# A nanobody against a carboxypeptidase regulatory-like domain

The starting design was a nanobody (VHH) modelled against a carboxypeptidase regulatory-like domain-containing protein from Gammaproteobacteria.

Target sequence: MNFPVKATFAAATLMLLAGCSGVEIKGVVRDKPTGNPISSATVSVGKESTATDAMGSYTLEVSDTDQAMIVNAPGYFLYTKTIGKDTINDIDLMPRE

Starting binder sequence: QVQLQESGGGLVQAGGSLRLSCTTSGRISSNAQLSWFRQAPGEEREFVGAIRVSDGSTYYADSVKGRFTISRDNAKNTFYLQMNSLKTEDTAVYYCAAIQPDPRRPGQFYVYWGQGTQVTVSS

Predicted structure:
């Protein structure tokens, strides 16, 4: 990457890749039996991950939509979903016992 | 590296039963979750049910609860989806999956998918 023209082309390419890789997913993670939000659940897609806040909310920018979303929280079954068209993904976790 | 292979798909009449198998190769962690998913044409891939390796506990999507059962045979490295009282709405490609912890990234997991097997429920 040694030339301004190639850098300009790379920047344009990066903007296209950023547009394709800039898929944002967001939502709330809740306890399925009660509907109560779950704070500190981990939401991950491939290498990207985030945690839910005190309201159970998360936002994650996803670069690889071929990877599944995985939601993990202590005391709950792992939740797995393939990435679809929806940017809002509300998640209900089932407690284990 | 884990590989999964489904078998047992086919054509069945509504009200009938079918048993799918998923044979795993490679190491399955005691902290893994083994799962079934399905995808109908034009739909997103949908969770069907799961079994936790550590204690054999199971849970199911509401749409299949009471009709589908997951079990595991550790000696054969195989887990199963027993499908009873099948409906035309159950027609889909069924996928098995292994959700395994990443030993290098605590709290993170990888999903390994099988290739899928077609289940067609005719009326």
């Amino acid at each position: 990457m040694n030339f301004p023209v190639k850098a300009t082309f790379a920047a344009a390419t990066l903007m296209l890749l950023a547009g394709c890789s800039g898929v944002e997913i967001k939502g709330v993670v809740r306890d399925k039996p009660t509907g109560n939000p779950i704070s500190s659940a981990t939401v991950s897609v491939g290498k990207e991950s985030t945690a839910t806040d005190a309201m159970g909310s998360y936002t994650l920018e996803v670069s690889d939509t071929d990877q599944a979303m995985i939601v993990n929280a202590p005391g709950y079954f792992l939740y797995t979903k393939t990435i679809g068209k929806d940017t809002i993904n509300d998640i209900d976790l089932m407690p284990r016992e | 590296q884990v590989q999964l292979q489904e078998s047992g798909g086919g054509l069945v009449q509504a009200g009938g039963s079918l048993r799918l198998s998923c044979t795993t190769s490679g190491r399955i962690s005691s902290n893994a979750q083994l799962s079934w998913f399905r995808q109908a044409p034009g739909e997103e891939r949908e969770f069907v049910g799961a079994i936790r390796v550590s204690d054999g506990s199971t849970y199911y999507a509401d749409s299949v609860k009471g009709r589908f059962t997951i079990s595991r045979d550790n000696a054969k490295n195989t887990f199963y989806l027993q499908m009873n009282s099948l409906k035309t709405e159950d027609t889909a490609v069924y996928y098995c999956a292994a959700i395994q912890p990443d030993p290098r990234r605590p709290g993170q997991f990888y999903v390994y998918w099988g290739q899928g097997t077609q289940v067609t429920v005719s009326s």

All structures and binding effects described here were computed rather than measured. Residues are numbered sequentially along each chain, without an antibody numbering scheme.

The binder's CDR3 loop lay across target Ile70, Asn72 and Leu78, while CDR2 covered target Phe77, Met94 and Arg96. In CDR1, Gln33 hydrogen-bonded to the backbone of target Leu78, and framework residues rested against target Thr80 and Thr82. Each variant was made from the best binder so far, called the template.

## The CDR3 and CDR2 contact patches

G107K replaced a CDR3 glycine that grazed target Asn72. Predicted affinity was essentially unchanged, and the template was kept. The lysine found no lasting partner, while binder Gln108 traded its hydrogen bond to target Ser49 for one to the backbone of target Gly46, perhaps an even exchange.

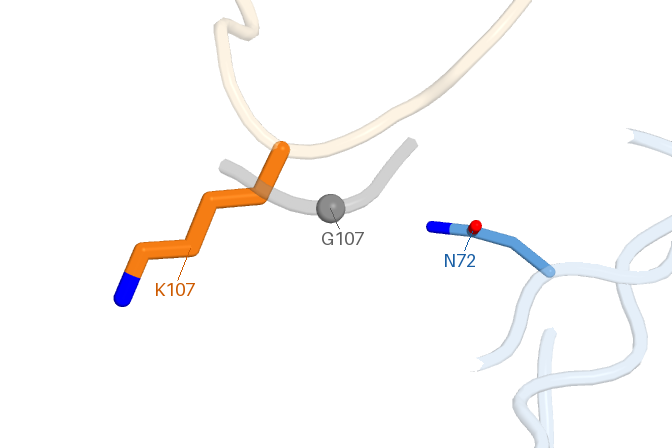
G107K is shown near target Asn72, with the old residue in gray, the new one in orange and the target in blue. The close-ups each come from a single predicted structure, whose polar contacts are dashed; the description keeps to bonds found in a majority of the models.

S57L + I99H altered binder Ser57, which lay against target Phe77, and binder Ile99, which met target Leu78. The pair was computed to be strongly unfavorable. No reliable bound arrangement emerged; added bulk at position 57 or a polar ring beside the target leucine could have been responsible.

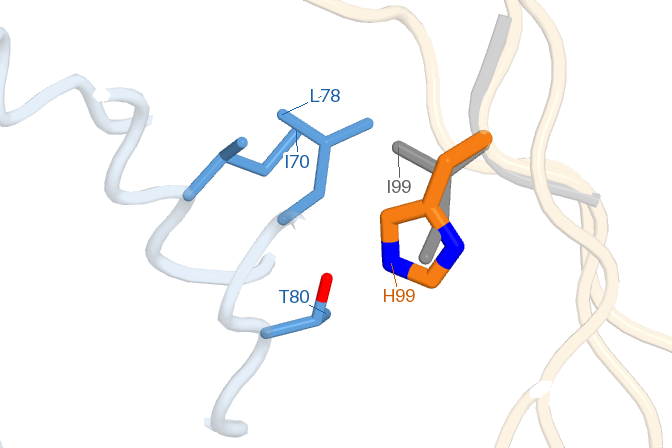
I99H is overlaid on the template's pose beside target Ile70, Leu78 and Thr80.

Y59R + Y110E put charges in place of two binder tyrosines: Tyr59, which covered target Phe77 and Met94, and Tyr110, which brushed target Ile70. Predicted affinity was much lower. The binder could not be placed with confidence, possibly because charges are costly to bury against nonpolar side chains.

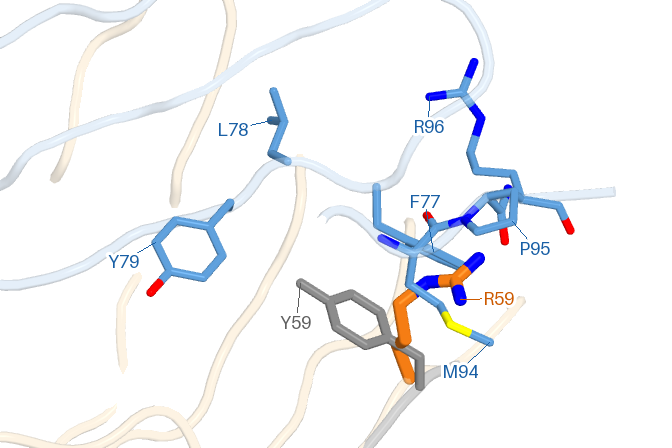
Y59R is superimposed on the template's pose near target Phe77, Leu78, Met94 and Arg96.

## Along CDR3

Q108L removed the binder glutamine that hydrogen-bonded to target Ser49. The change was computed to be favorable, and this variant became the template. Leu108 only skimmed target Ser44 and Ser49, but binder Ile99 gained contact with target Ile70. The loop may have settled better onto the hydrophobic surface, and an exposed hydrogen bond is often worth little because water competes for it.

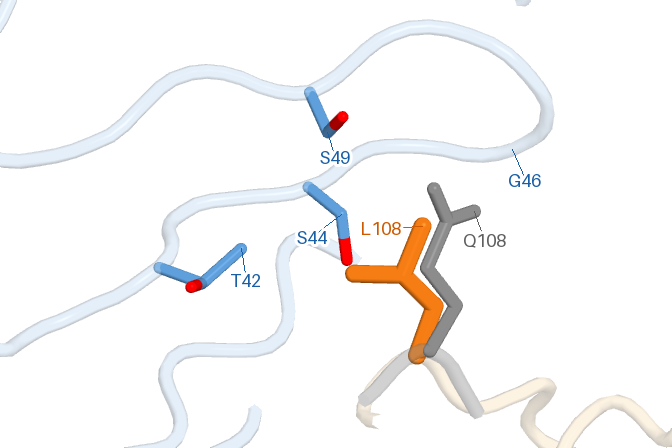
Q108L is shown with target Thr42, Ser44, Gly46 and Ser49.

F109Y added a hydroxyl to the binder ring that sat on target Ile70, Asn72 and Leu78. The computed effect was about neutral, so Phe109 stayed. Tyrosine kept the same partners, although binder Arg105 lost contact with target Lys47. The shared aromatic ring probably mattered more than the hydroxyl.

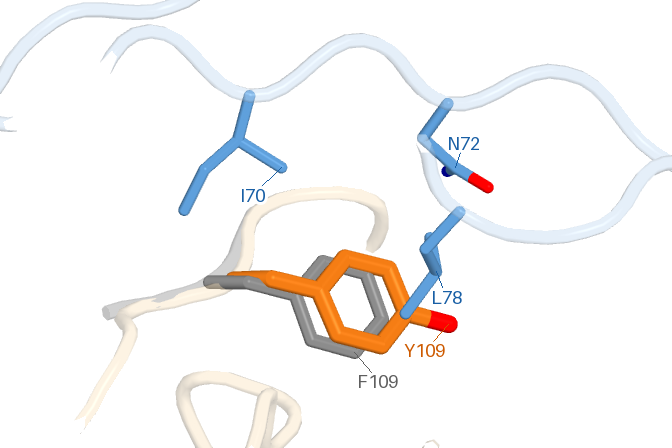
F109Y appears against target Ile70, Asn72 and Leu78.

P101K replaced a CDR3 proline that had no persistent contact with the target. Predicted affinity fell sharply, and the model gave no dependable complex. Direct contacts did not explain this. Proline restricts the backbone, so it may have held the loop in a shape suited to the target.

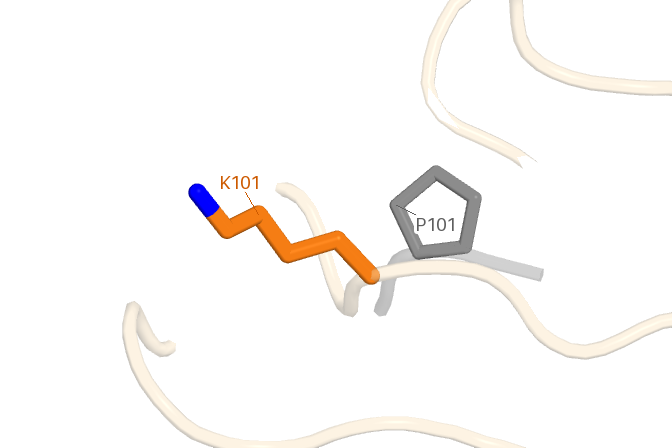
P101K is shown with no target residue close enough to be drawn.

## The surfaces around target Phe77 and Ile70

T58E + F109Q changed binder Thr58, which lightly touched target Phe77, and the binder ring lying over target Ile70, Asn72 and Leu78. Together they were computed to be highly unfavorable. The binding geometry became uncertain. A polar amide seemed a poor substitute for the ring, although the new glutamate could also have contributed.

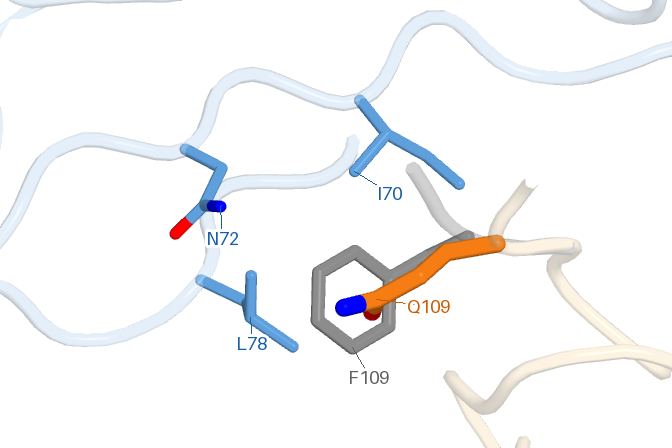
F109Q is laid onto the template's pose beside target Ile70, Asn72 and Leu78.

Y59E + R105E introduced acids at binder Tyr59, next to target Phe77 and Met94, and binder Arg105, next to target Lys47. This variant had far lower predicted affinity and no well-defined placement. Reversing the charge near the lysine might have helped in principle, but a carboxylate on the hydrophobic patch plausibly cost more.

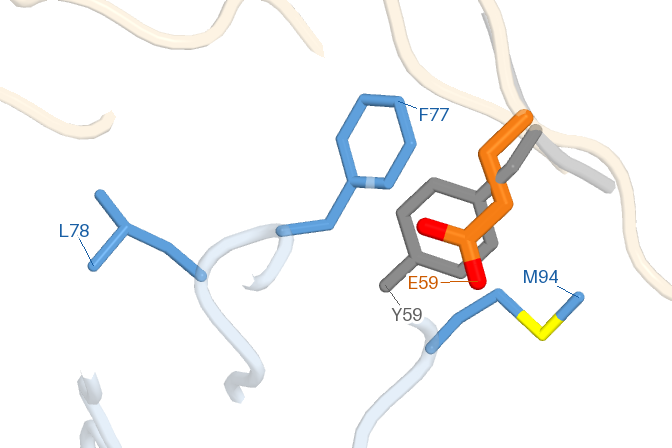
Y59E is shown with target Phe77, Leu78 and Met94.

S57V enlarged the binder serine beside target Phe77. Modest as the addition was, it was computed to be very unfavorable, and no trustworthy complex resulted. Valine lacks the hydroxyl and branches close to the backbone, where there may have been little room.

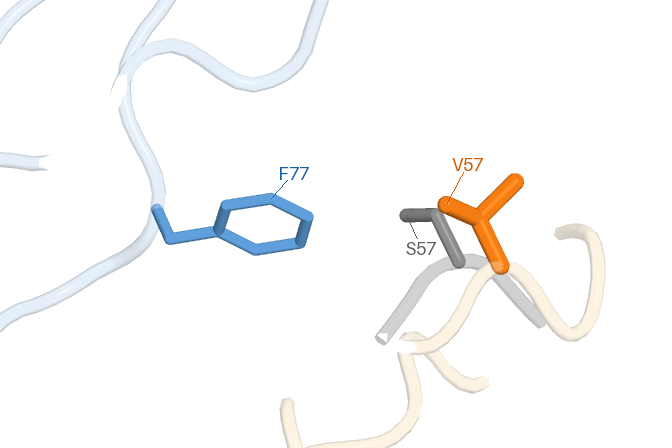
S57V appears beside target Phe77.

F109R + V111Y changed binder Phe109, on target Ile70, Asn72 and Leu78, and binder Val111, on target Ala68 and Ile70. Predicted affinity dropped steeply. New contacts could not be assigned reliably; a charge on the nonpolar surface, crowding by the tyrosine, or both could have disturbed the fit.

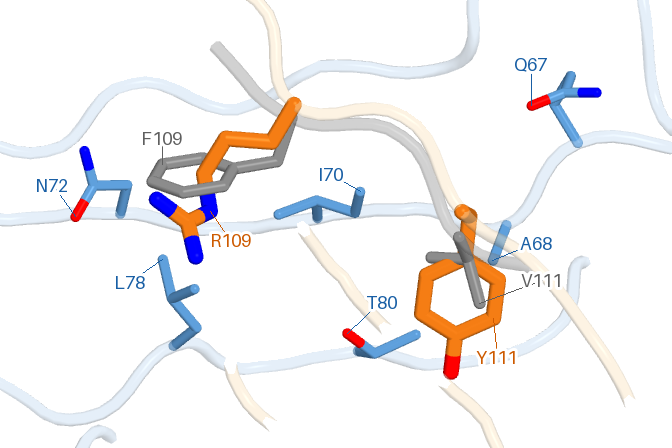
F109R + V111Y is overlaid on the template's pose near target Ala68, Ile70, Asn72, Leu78 and Thr80.

I99S + Y110H replaced binder Ile99, which now bridged target Ile70 and Leu78, and binder Tyr110, which now rested on target Gly46. The combination was computed to be strongly unfavorable, leaving the binder's position unresolved. Both replacements were smaller and more polar, so lost hydrophobic packing was a reasonable explanation.

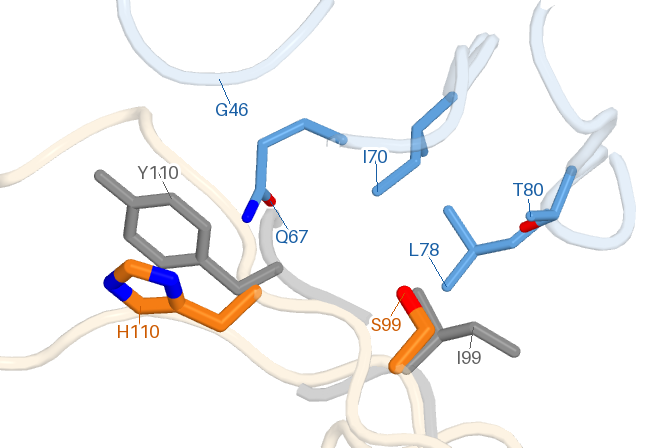
I99S + Y110H is superimposed on the template's pose near target Gly46, Ile70, Leu78 and Thr80.

S57I put isoleucine in place of the binder serine that touched target Phe77. Much lower predicted affinity followed. Ile57 still reached that ring, but binder Arg52 lost the contact it had made with it in the template. As with valine, a branched side chain may have crowded this part of CDR2.

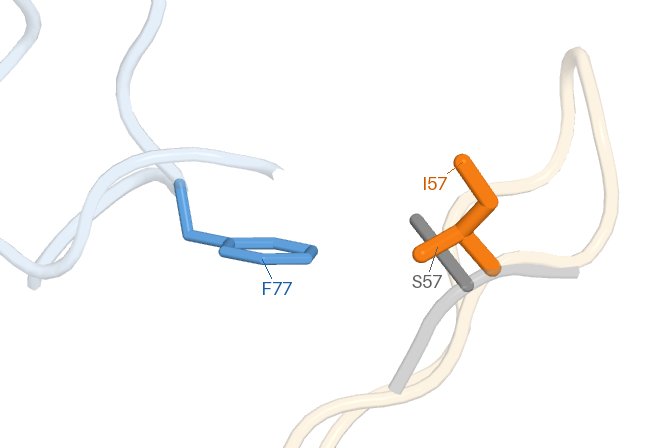
S57I is shown next to target Phe77.

F109V shortened the binder side chain spanning target Ile70, Asn72 and Leu78. This change alone was computed to be highly unfavorable. No convincing bound structure was obtained, probably because valine could not cover the surface that the ring had occupied.

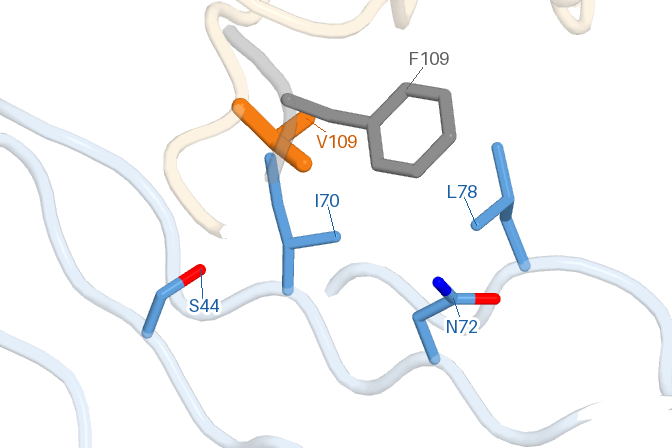
F109V is laid onto the template's pose near target Ser44, Ile70, Asn72 and Leu78.

Y59F + F109L removed the hydroxyl from binder Tyr59, on target Phe77 and Met94, and the ring from binder Phe109, on target Ile70, Asn72 and Leu78. Predicted affinity was far lower, with no reliable placement. Both new residues were hydrophobic, which suggested that hydrophobicity alone was insufficient, although the effects of the two changes could not be separated.

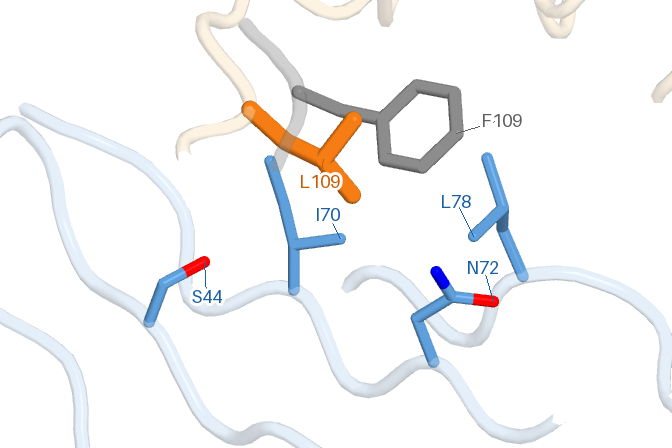
F109L appears with target Ser44, Ile70, Asn72 and Leu78.

S57K substituted a long, charged side chain for the binder serine against target Phe77. It was computed to be unfavorable, though less so than valine or isoleucine. Lys57 kept that contact and formed a salt bridge with target Glu97, and binder Ile99 reached target Thr80, but binder Arg52 again parted from target Phe77. An unbranched chain was perhaps easier to accommodate, yet the salt bridge apparently did not repay its bulk.

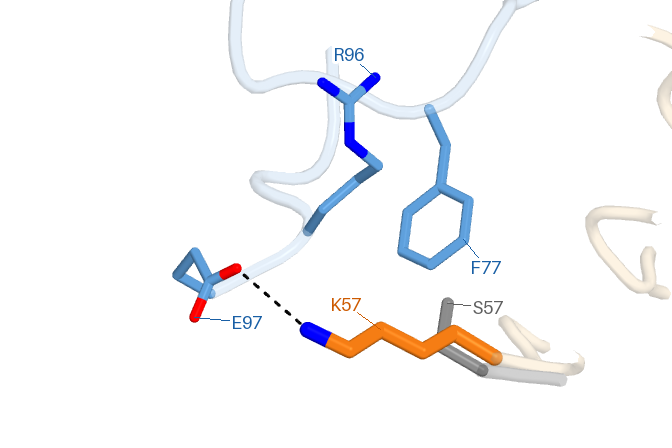
S57K is shown with target Phe77, Arg96 and Glu97.

Y59L exchanged the binder tyrosine on target Phe77 and Met94 for leucine. Predicted affinity was higher, and the change joined Q108L in the template. Leu59 kept both partners, while binder Val111 lost contact with target Ala68. These contacts did not explain the gain, though a compact nonpolar side chain may have fitted the patch more comfortably.

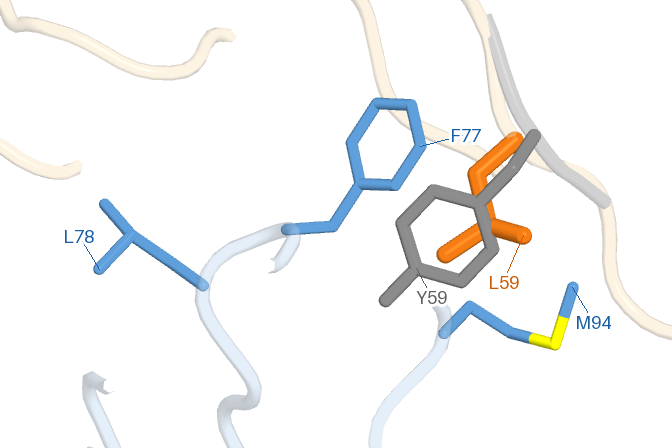
Y59L appears against target Phe77, Leu78 and Met94.

## Around target Arg96 and Leu78

R52S + I99L changed binder Arg52, which lay against target Phe77 and the like-charged target Arg96, and binder Ile99, on target Ile70 and Leu78. The pair was computed to be favorable, and both changes entered the template. Ser52 only grazed the arginine's former partners, and binder Asp55 formed a salt bridge with target Arg96. Leu99 lay on target Leu78 and Thr80, and binder Val111 also reached that threonine. Meanwhile binder Arg105 lost a hydrogen bond to the backbone of target Gly46, and its charge came near target Lys47. Relief of repulsion in CDR2, repacking in CDR3, or both may have outweighed those costs.

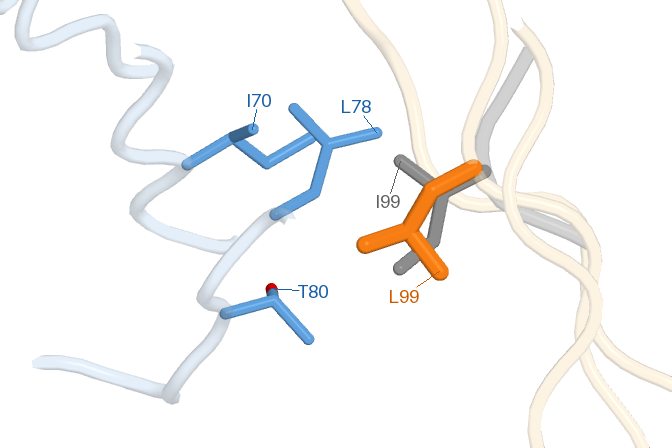
I99L is shown with target Ile70, Leu78 and Thr80.

F109M placed a flexible thioether where the binder ring met target Ile70, Asn72 and Leu78. Predicted affinity was lower, and phenylalanine was retained. Met109 held the hydrophobic partners but lost target Asn72, consistent with a broad, flat ring covering this site more fully.

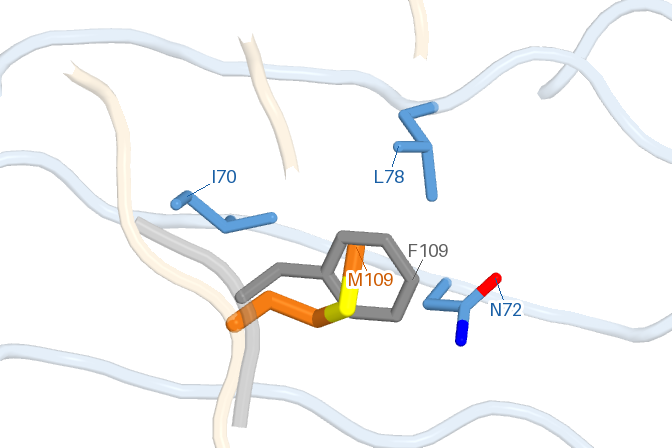
F109M appears beside target Ile70, Asn72 and Leu78.

## The interface as a whole

The best design carried R52S + Y59L + I99L + Q108L. Its predicted affinity was much higher than that of the starting design, and its interface was modelled with confidence.

Final binder sequence: QVQLQESGGGLVQAGGSLRLSCTTSGRISSNAQLSWFRQAPGEEREFVGAISVSDGSTLYADSVKGRFTISRDNAKNTFYLQMNSLKTEDTAVYYCAALQPDPRRPGLFYVYWGQGTQVTVSS

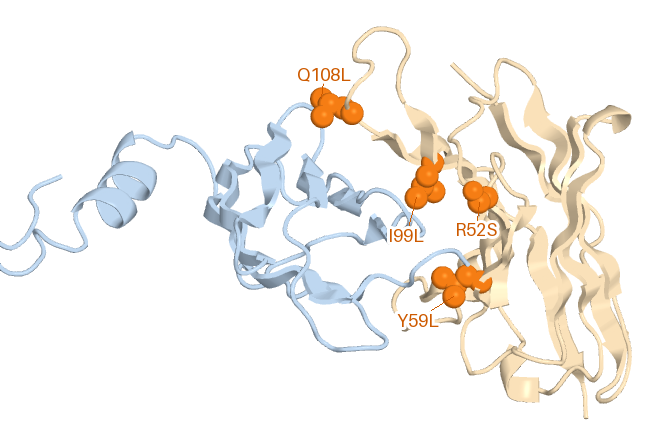
The final complex is shown with the target in pale blue, the binder in pale orange and the side chains from R52S + Y59L + I99L + Q108L as orange spheres.

The predictions favored a binder that covered two neighboring hydrophobic patches with side chains of matching shape. Over target Ile70, Asn72 and Leu78, binder position 109 called for an aromatic ring, either phenylalanine or tyrosine, supported by aliphatic residues at 99 and 111. Over target Phe77 and Met94, leucine was preferred at binder position 59 and a small serine at 57. Binder Gln33 and Phe37, which were never varied, kept their contacts with target Leu78 and Thr80, respectively.

At the margins, the predictions favored leucine over glutamine at binder position 108 and the retention of Pro101. Serine at binder position 52, tested only together with Leu99, accompanied a salt bridge from binder Asp55 to target Arg96. The binder changes to avoid were larger residues at 57 and nonaromatic residues at 109. Charges at 59 and polar residues at 99 were also predicted to be poor choices, although that evidence came only from paired changes.